Designing a minibinder for protein-export protein SecB

The target is protein-export protein SecB from Alphaproteobacteria: MAAAGDQPQPKLMLHSQFLQDMSFENPQGAKSFSKADMKPQVQVNLNVDSRKLGETLYEVSLKITANATLEEEPCFLTEIDYRGVFSLTGVEDAVVPQVLLIEGPRTIFPFARRIIADAVRDGGFPPLMLEPVDFVNLYRQHATRRKPEGESGGNT

Starting minibinder: RLRVEELPVKGRLRFDDEDGRSSLELTFTPTLPPGEPWLVRLEPESVDEDGVLDARAIVRWRR

Modelled complex:
């Protein structure tokens, strides 16, 4: 078998990254801090999008929302849209989405995590430190799913 | 002292691939214990045909 380094191989490169949008809100202001030993429920939404920009060039958007409530009262809401521009070569077109939705967010996640943690800390709450989600396992489970016939991608 | 808690959570997984765009969405809602920082990791266990995710949220913090 030829050495792997001498064969065309998948290559994902990050060329630039940027903060597209970010917000932090505390609807109740100082009242959010009136309770000792807070145990908030935090709804976390992670949405990863990819789109083609050119021949081998793609934009990956990592959108993270953290919506905290304390006994059903609003506590804080933070949202971030953090993006990376990647090139991806050495893969077939059918595999491109899989790589971008798994490896793309993994590459830029540490930067998005820091912005969220800093925003939450600046808001006066304990910093929220999200660890990377293992999208490989989730993607694999999705690929083996038994989709109901009534739930076809109705957006087409 | 570092502390660890595992909390059962429900989530949702969606995957869409249409017209040159692909997306993956995941939602989950842990309850965070008091302490700093809130280190949160999702450990998926299963996903059904509607994308409903059973998982555990692994939360680490210091007191």
């Amino acid at each position: 078998m030829a050495a792997a380094g001498d064969q065309p191989q998948p290559k994902l490169m990050l060329h630039s990254q940027f903060l597209q949008d970010m917000s932090f809100e505390n609807p109740q202001g100082a009242k959010s801090f009136s309770k000792a030993d807070m145990k908030p429920q935090v709804q976390v939404n992670l949405n990863v999008d990819s789109r083609k920009l050119g021949e081998t060039l793609y934009e990956v958007s990592l959108k993270i929302t953290a919506n905290a409530t304390l006994e059903e009262e609003p506590c804080f809401l933070t949202e971030i849209d953090y993006r990376g521009v990647f090139s991806l070569t050495g893969v077939e077109d059918a595999v491109v989405p899989q790589v971008l939705l798994i490896e793309g967010p993994r590459t830029i996640f540490p930067f998005a995590r820091r912005i969220i943690a800093d925003a939450v800390r600046d808001g006066g709450f304990p910093p929220l430190m999200l660890e990377p989600v293992d999208f490989v396992n989730l993607y694999r489970q999705h690929a083996t799913r038994r989709k109901p016939e009534g739930e076809s991608g109705g957006n087409t | 002292r570092l502390r660890v808690e595992e909390l059962p959570v429900k989530g949702r997984l969606r995957f869409d691939d249409e017209d040159g765009r692909s997306s993956l969405e995941l939602t989950f809602t842990p309850t965070l214990p008091p302490g700093e920082p809130w280190l949160v990791r999702l450990e998926p266990e299963s996903v059904d045909e509607d994308g409903v995710l059973d998982a555990r949220a692994i939360v680490r913090w210091r007191r």

All structures and binding effects described here are predictions, and none comes from a measurement.

Trial 1. When valine in place of Ser22 and proline in place of Glu49 are modeled in the binder, the complex is about as stable as before. On the second strand, Val22 keeps the serine's contact with target Leu101 and also reaches Pro97, but the backbone hydrogen bond to target Ser50 drops out. The nonpolar gain may offset that loss. Loop position 49 only grazes the target either way. The starting design remains the running best.

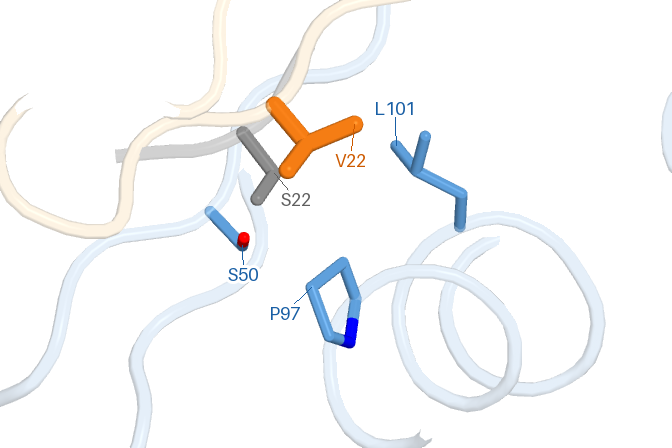
Valine in place of Ser22 beside target Ser50, Pro97 and Leu101, with the old side chain gray, the new one orange and target residues blue. Throughout, dashed lines are the polar contacts of just the one model drawn; the discussion ignores those that don't recur across predictions.

Trial 2. The predicted change in binding for tyrosine in place of Phe28 and isoleucine in place of Pro37 is an increase. Tyr28 lies against target Val44 and hydrogen-bonds to its backbone, just as phenylalanine does. On the third strand, Ile37 retains the proline's contact with target Pro127 and adds Met129. A branched hydrophobic residue plausibly suits both the strand and these nonpolar neighbors, though the pair leaves the credit unassigned. Both substitutions enter the running best.

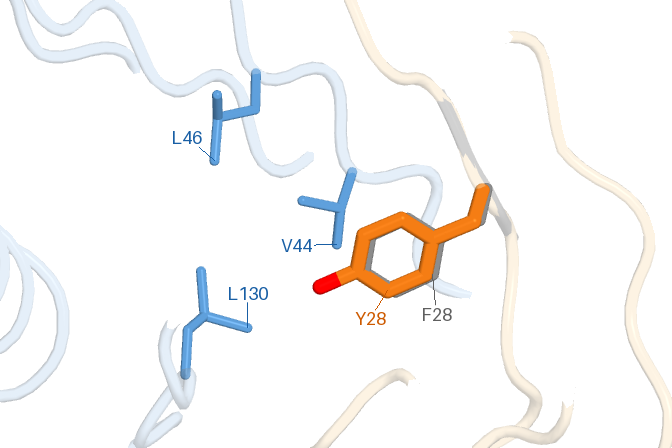
Tyrosine in place of Phe28, with target Val44, Leu46 and Leu130.

Trial 3. For this binder, serine in place of Glu25 with lysine in place of Asp48 is predicted to be binding-neutral. The shorter Ser25 gives up a hydrogen bond to target Asn45 and rests against Asn47, while binder Gly20 loses a backbone hydrogen bond to target Lys52. Position 48 only brushes target Arg145, which may be why reversing its charge is tolerated. Neither substitution is kept.

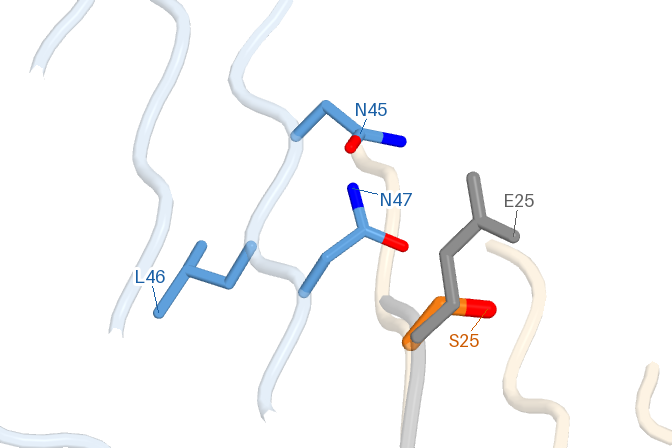
Serine in place of Glu25, with target Asn45, Leu46 and Asn47.

Trial 4. With arginine modeled in place of Glu36, the stability of the complex is essentially unaffected. Both side chains skim target Pro126 and Pro127, which offer no charge to pair with. The neighboring binder Ile37 loses its contact with target Met129 at no evident cost. The running best keeps Glu36.

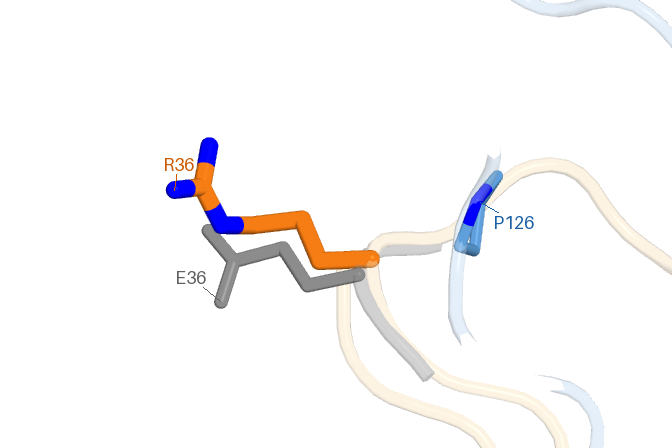
Arginine in place of Glu36, near target Pro126.

Trial 5. Alanine in place of both Pro30 and Val47 gives an increase in predicted binding. Ala30 preserves the backbone hydrogen bond with target Val42, and removing the proline ring may let the second strand settle more easily. Ala47 gives up the valine's contact with target Leu138 but still hydrogen-bonds to Arg145 through its backbone. Elsewhere, binder Phe15 reaches Leu138, Thr31 hydrogen-bonds to target Gln41 and Trp38 meets target Phe76, while Thr29 loses touch with target Val42 and Gln43. Either alanine could be responsible, and both are carried forward.

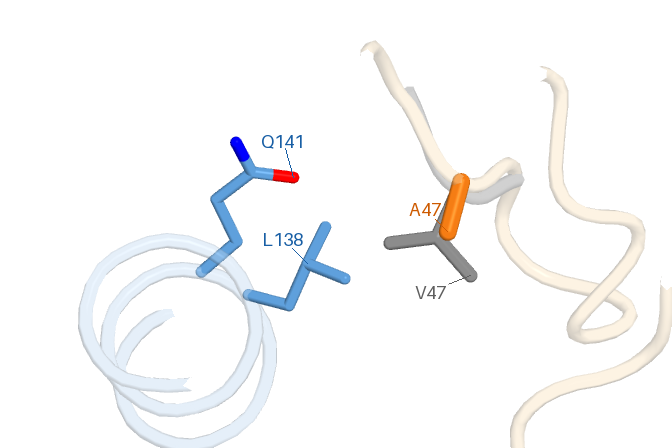
Alanine in place of Val47, with target Leu138 and Gln141.

Trial 6. Leucine in place of Gly35, together with glutamate in place of Ala47, is predicted to hinder binding severely. The model no longer places the binder with confidence, so new contacts cannot be read. In the running best, Gly35 sits in a loop at the fringe of target Pro126, and Ala47 bonds through its backbone to target Arg145. The loop may need a shape that only glycine adopts easily, or glutamate may fit poorly near target Leu138. Both substitutions are dropped.

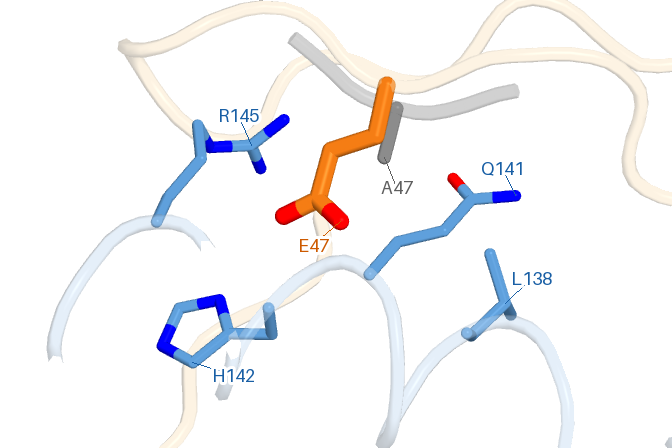
Glutamate in place of Ala47, with target Leu138, Gln141, His142 and Arg145.

Trial 7. When phenylalanine in place of Ser23 and glutamine in place of Asp48 are modeled, the complex is destabilized. Phe23 leans on target Asp49 as the serine does, and position 48 stays in marginal contact with target Arg145. These unchanged contacts do not explain the loss. Since lysine is tolerated at 48 in trial 3, an aromatic ring beside the acidic Asp49 is the likelier cause, though it is not isolated. The running best stands.

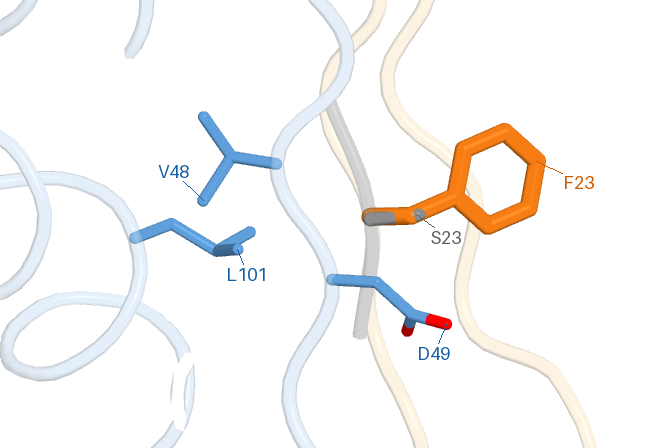
Phenylalanine in place of Ser23, with target Val48, Asp49 and Leu101.

Trial 8. The predicted change in binding for threonine in place of Leu53 is a large decrease. Either residue on this fourth strand makes only glancing contact with target Leu138, but with threonine, binder Ala47 loses its backbone hydrogen bond to target Arg145. Leucine may support the part of the binder that faces this target helix, a job a shorter, polar, beta-branched side chain could do poorly. Leu53 stays.

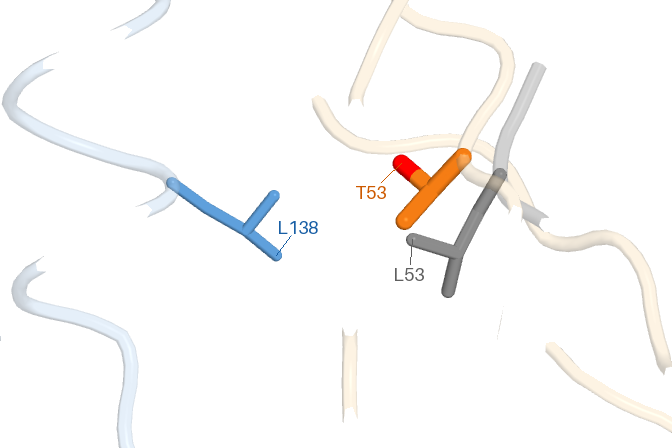
Threonine in place of Leu53, near target Leu138.

Trial 9. For this binder, glutamate in place of Leu26 with leucine in place of Gly35 is expected to hinder binding greatly. No reliable bound arrangement emerges. Leu26 normally pairs its backbone with target Leu46 and nestles against Val133 and Phe135, where burying a carboxylate should be costly. However, Leu35 is also present in trial 6, so the loop substitution could account for both results. Neither substitution is retained.

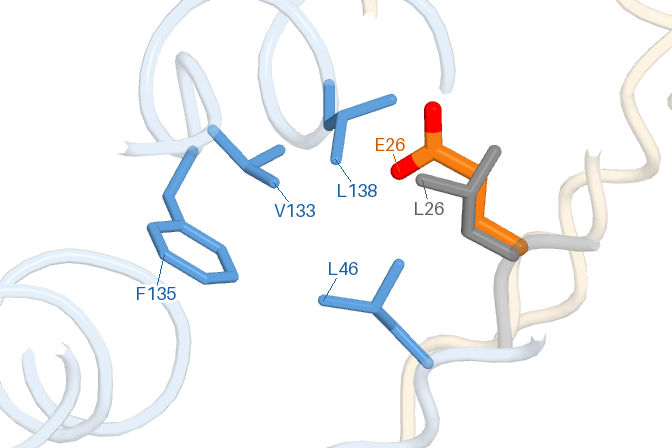
Glutamate in place of Leu26, with target Leu46, Val133, Phe135 and Leu138.

Trial 10. Modeling phenylalanine in place of Leu39 stabilizes the complex. This third-strand position lies against target Met129 before and after, so the gain does not come from a new partner. Aromatic rings interact well with methionine, and the broader face may cover it more fully. As the only substitution, Phe39 takes the credit and joins the running best.

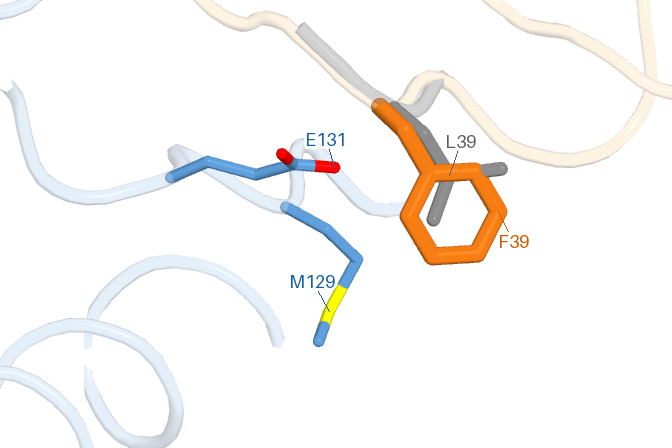
Phenylalanine in place of Leu39, with target Met129 and Glu131.

Trial 11. Glutamate in place of Asp17 brings no appreciable change in predicted binding. The longer first-strand side chain still touches target Pro97, and now forms a hydrogen bond with Tyr139 and a salt bridge with Arg146. Binder Thr29 also meets target Gln41. The new polar interactions may only repay the cost of displacing water and ordering flexible side chains. Asp17 is retained.

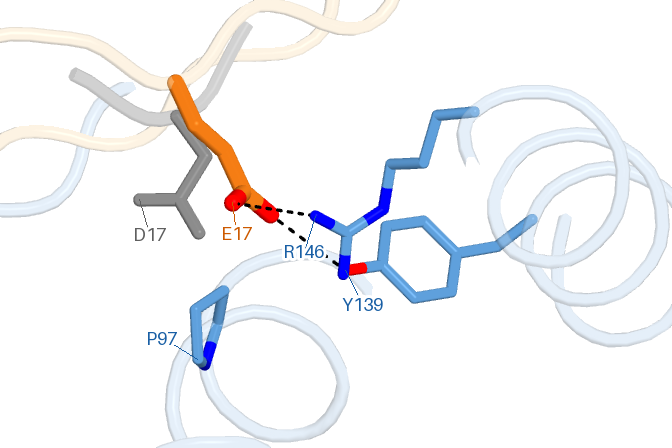
Glutamate in place of Asp17, with target Pro97, Tyr139 and Arg146.

Trial 12. Phenylalanine in place of Tyr28, combined with isoleucine in place of Leu53, is predicted to hinder binding. Position 28 keeps its backbone bond and side-chain contact with target Val44. Ile53 presses more closely on target Leu138 than leucine does, while binder Phe15 loses that residue and Thr29 gains target Gln41. Isoleucine, like threonine, branches next to the backbone, so shape may matter at 53 even when the side chain stays hydrophobic. The pair is set aside.

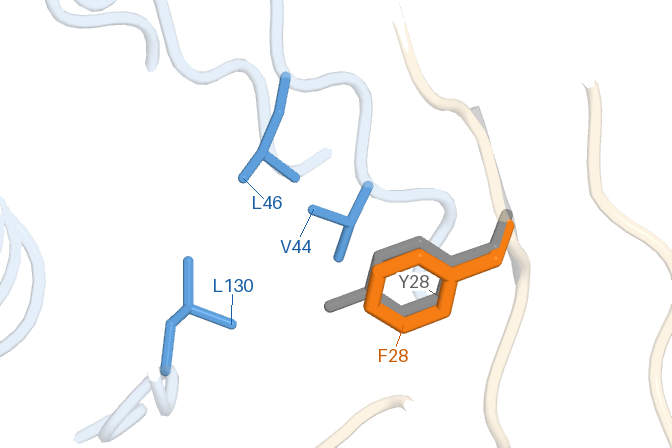
Phenylalanine in place of Tyr28, with target Val44, Leu46 and Leu130.

Trial 13. When alanine in place of Pro44 and leucine in place of Glu49 are modeled, the complex becomes less stable. Pro44 on the third strand touches target Val133 and Leu138, whereas alanine reaches only Leu138. Binder Phe15 again loses Leu138. Leu49 makes firmer contact with target Arg145 but cannot complement its charge. Losing the proline's rigidity or placing a hydrophobic group in polar surroundings could explain the result. The running best is unchanged.

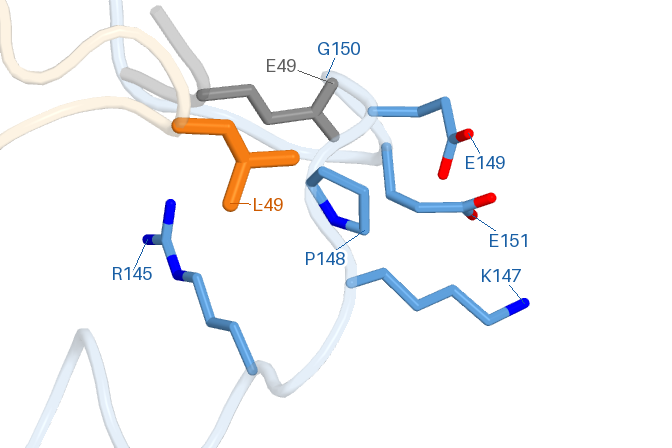
Leucine in place of Glu49, with target Arg145, Lys147 and the residues through Glu151.

Trial 14. For aspartate in place of Thr29, the predicted change in binding is negligible. Threonine only grazes the target strand from Gln41 to Gln43, while aspartate rests on Gln43 and hydrogen-bonds to it. Meanwhile, binder Leu24 and Leu26 lose target Phe135, and Pro44 loses target Val133. The polar gain and nonpolar losses may cancel, or each may be minor. Thr29 stays.

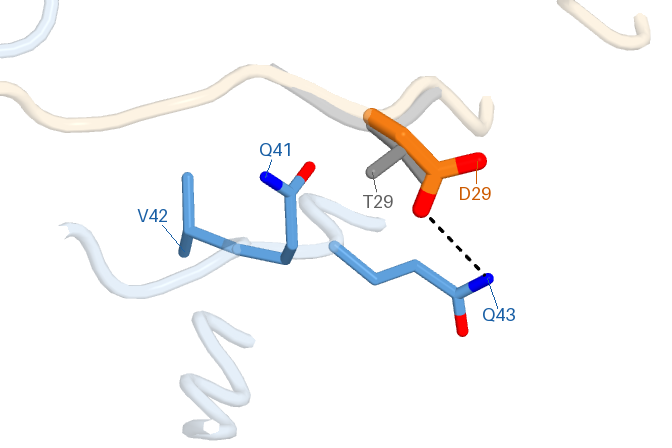
Aspartate in place of Thr29, with target Gln41, Val42 and Gln43.

Trial 15. For this binder, tyrosine in place of Phe15 is computed to be binding-neutral. The first-strand ring keeps target His142 but trades Leu138 and Tyr139 for Leu101. Binder Leu26 picks up Leu138, Glu25 meets target Asn47 and Phe39 meets target Glu131, while the Phe135 and Val133 contacts lost in trial 14 disappear here too. This helical surface seems to accept either ring by redistributing contacts. The running best keeps Phe15.

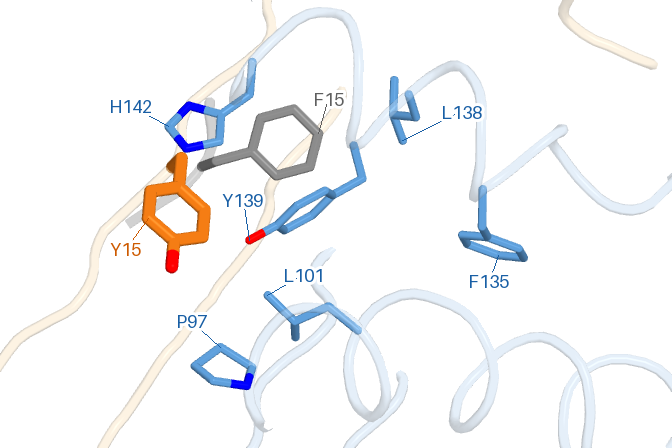
Tyrosine in place of Phe15, with target Leu101, Leu138, Tyr139 and His142 among the surrounding residues.

Trial 16. When phenylalanine in place of Tyr28 is modeled alone, the complex is largely unaffected. Both residues make the same backbone bond and side-chain contact with target Val44, so the hydroxyl appears dispensable. This points to Ile53 as the cause of the loss in trial 12. It also suggests, less directly because the binder has changed since, that Ile37 drives the gain in trial 2. Tyr28 remains in the running best.

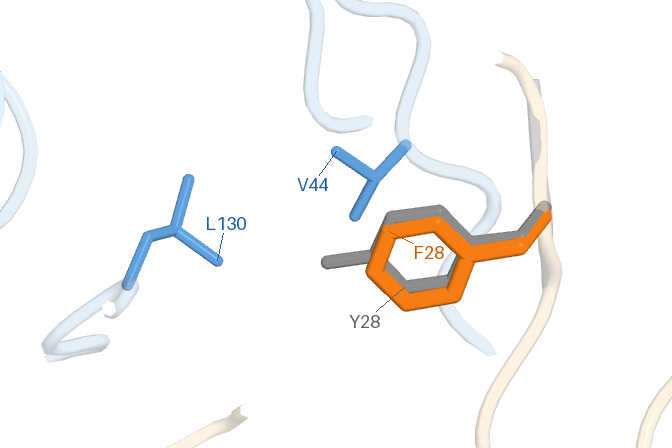
Phenylalanine in place of Tyr28, with target Val44 and Leu130.

Trial 17. Valine in place of Ala57 yields an increase in predicted binding. Neither residue on the fourth strand makes lasting contact with the target. Elsewhere, binder Thr29 meets target Gln43 and the Pro44 backbone hydrogen-bonds to target Asn137, while Leu24 and Leu26 lose target Phe135 and Pro44 loses target Val133. The effect is presumably indirect: valine favors strands and may firm up the binder's fold. Val57 is carried forward.

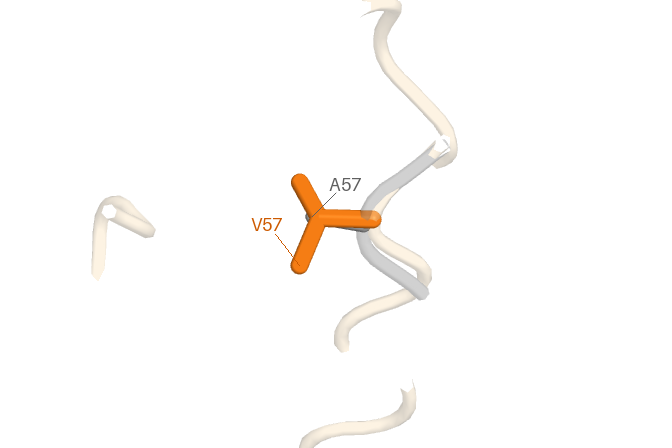
Valine in place of Ala57, with no target residue close enough to be drawn.

Trial 18. Glutamine in place of Glu49 is predicted to be binding-neutral. The loop glutamate lies against target Lys147, whereas glutamine only brushes Arg145, and binder Trp38 loses its contact with target Pro40. The negative charge appears to contribute little at this edge of the interface. Glu49 is kept.

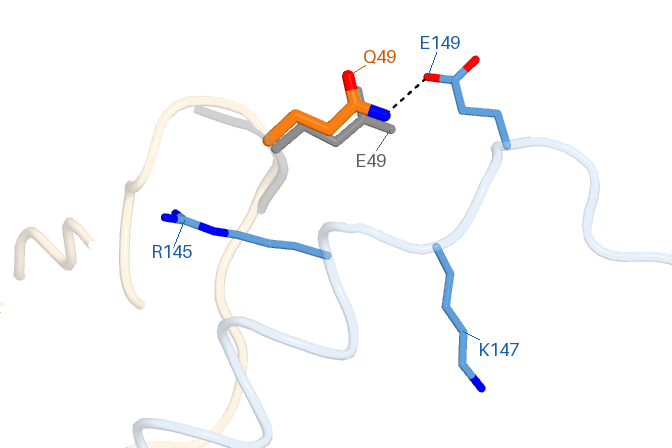
Glutamine in place of Glu49, with target Arg145, Lys147 and Glu149.

The best design overall comes from trial 17 and carries Tyr28, Ala30, Ile37, Phe39, Ala47 and Val57. It is predicted to bind far better than the starting design, with a confidently modeled interface.

Final minibinder: RLRVEELPVKGRLRFDDEDGRSSLELTYTATLPPGEIWFVRLEPESADEDGVLDARVIVRWRR

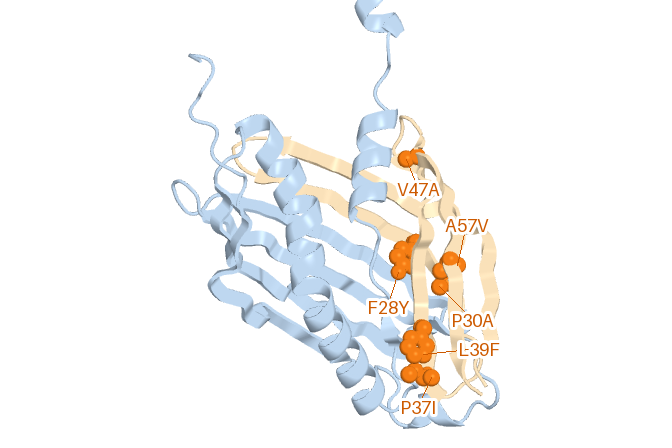
The whole final complex, with the target pale blue, the binder pale orange and the side chains that differ from the start as orange spheres.

Against SecB, the predictions favor a binder that pairs two strands with the target's backbone. Binder residues 22 to 32 run antiparallel to the target from Ser50 to Pro40, and Trp38 and Val40 bond to the stretch from target Pro127 to Glu131. Hydrophobic side chains accompany this pairing: Leu24 and Leu26 against target Leu138, phenylalanine or tyrosine at 28 against Val44, and Trp38 among Pro40, Phe76, Pro126 and Leu128. Leu13 and an aromatic residue at 15 cover the target's helical surface. Binder Arg41 and Arg60 form salt bridges with target Glu131, although neither they nor Trp38 are tested by substitution.

The clearest preferences are phenylalanine at binder position 39, over target Met129, and valine at 57, away from the interface. Isoleucine at 37 is probably favorable, and alanines at 30 and 47 are favored as a pair. Extra polar interactions from positions 17 and 29 bring no predicted gain, and charge seems to matter little at 36, 48 and 49.

The predictions favor keeping leucine at 53 and avoiding threonine, and probably isoleucine, there. They also argue against leucine at 35, glutamate at 26 or 47, phenylalanine at 23, and alanine at 44 with leucine at 49, though each of these cautions rests on paired substitutions.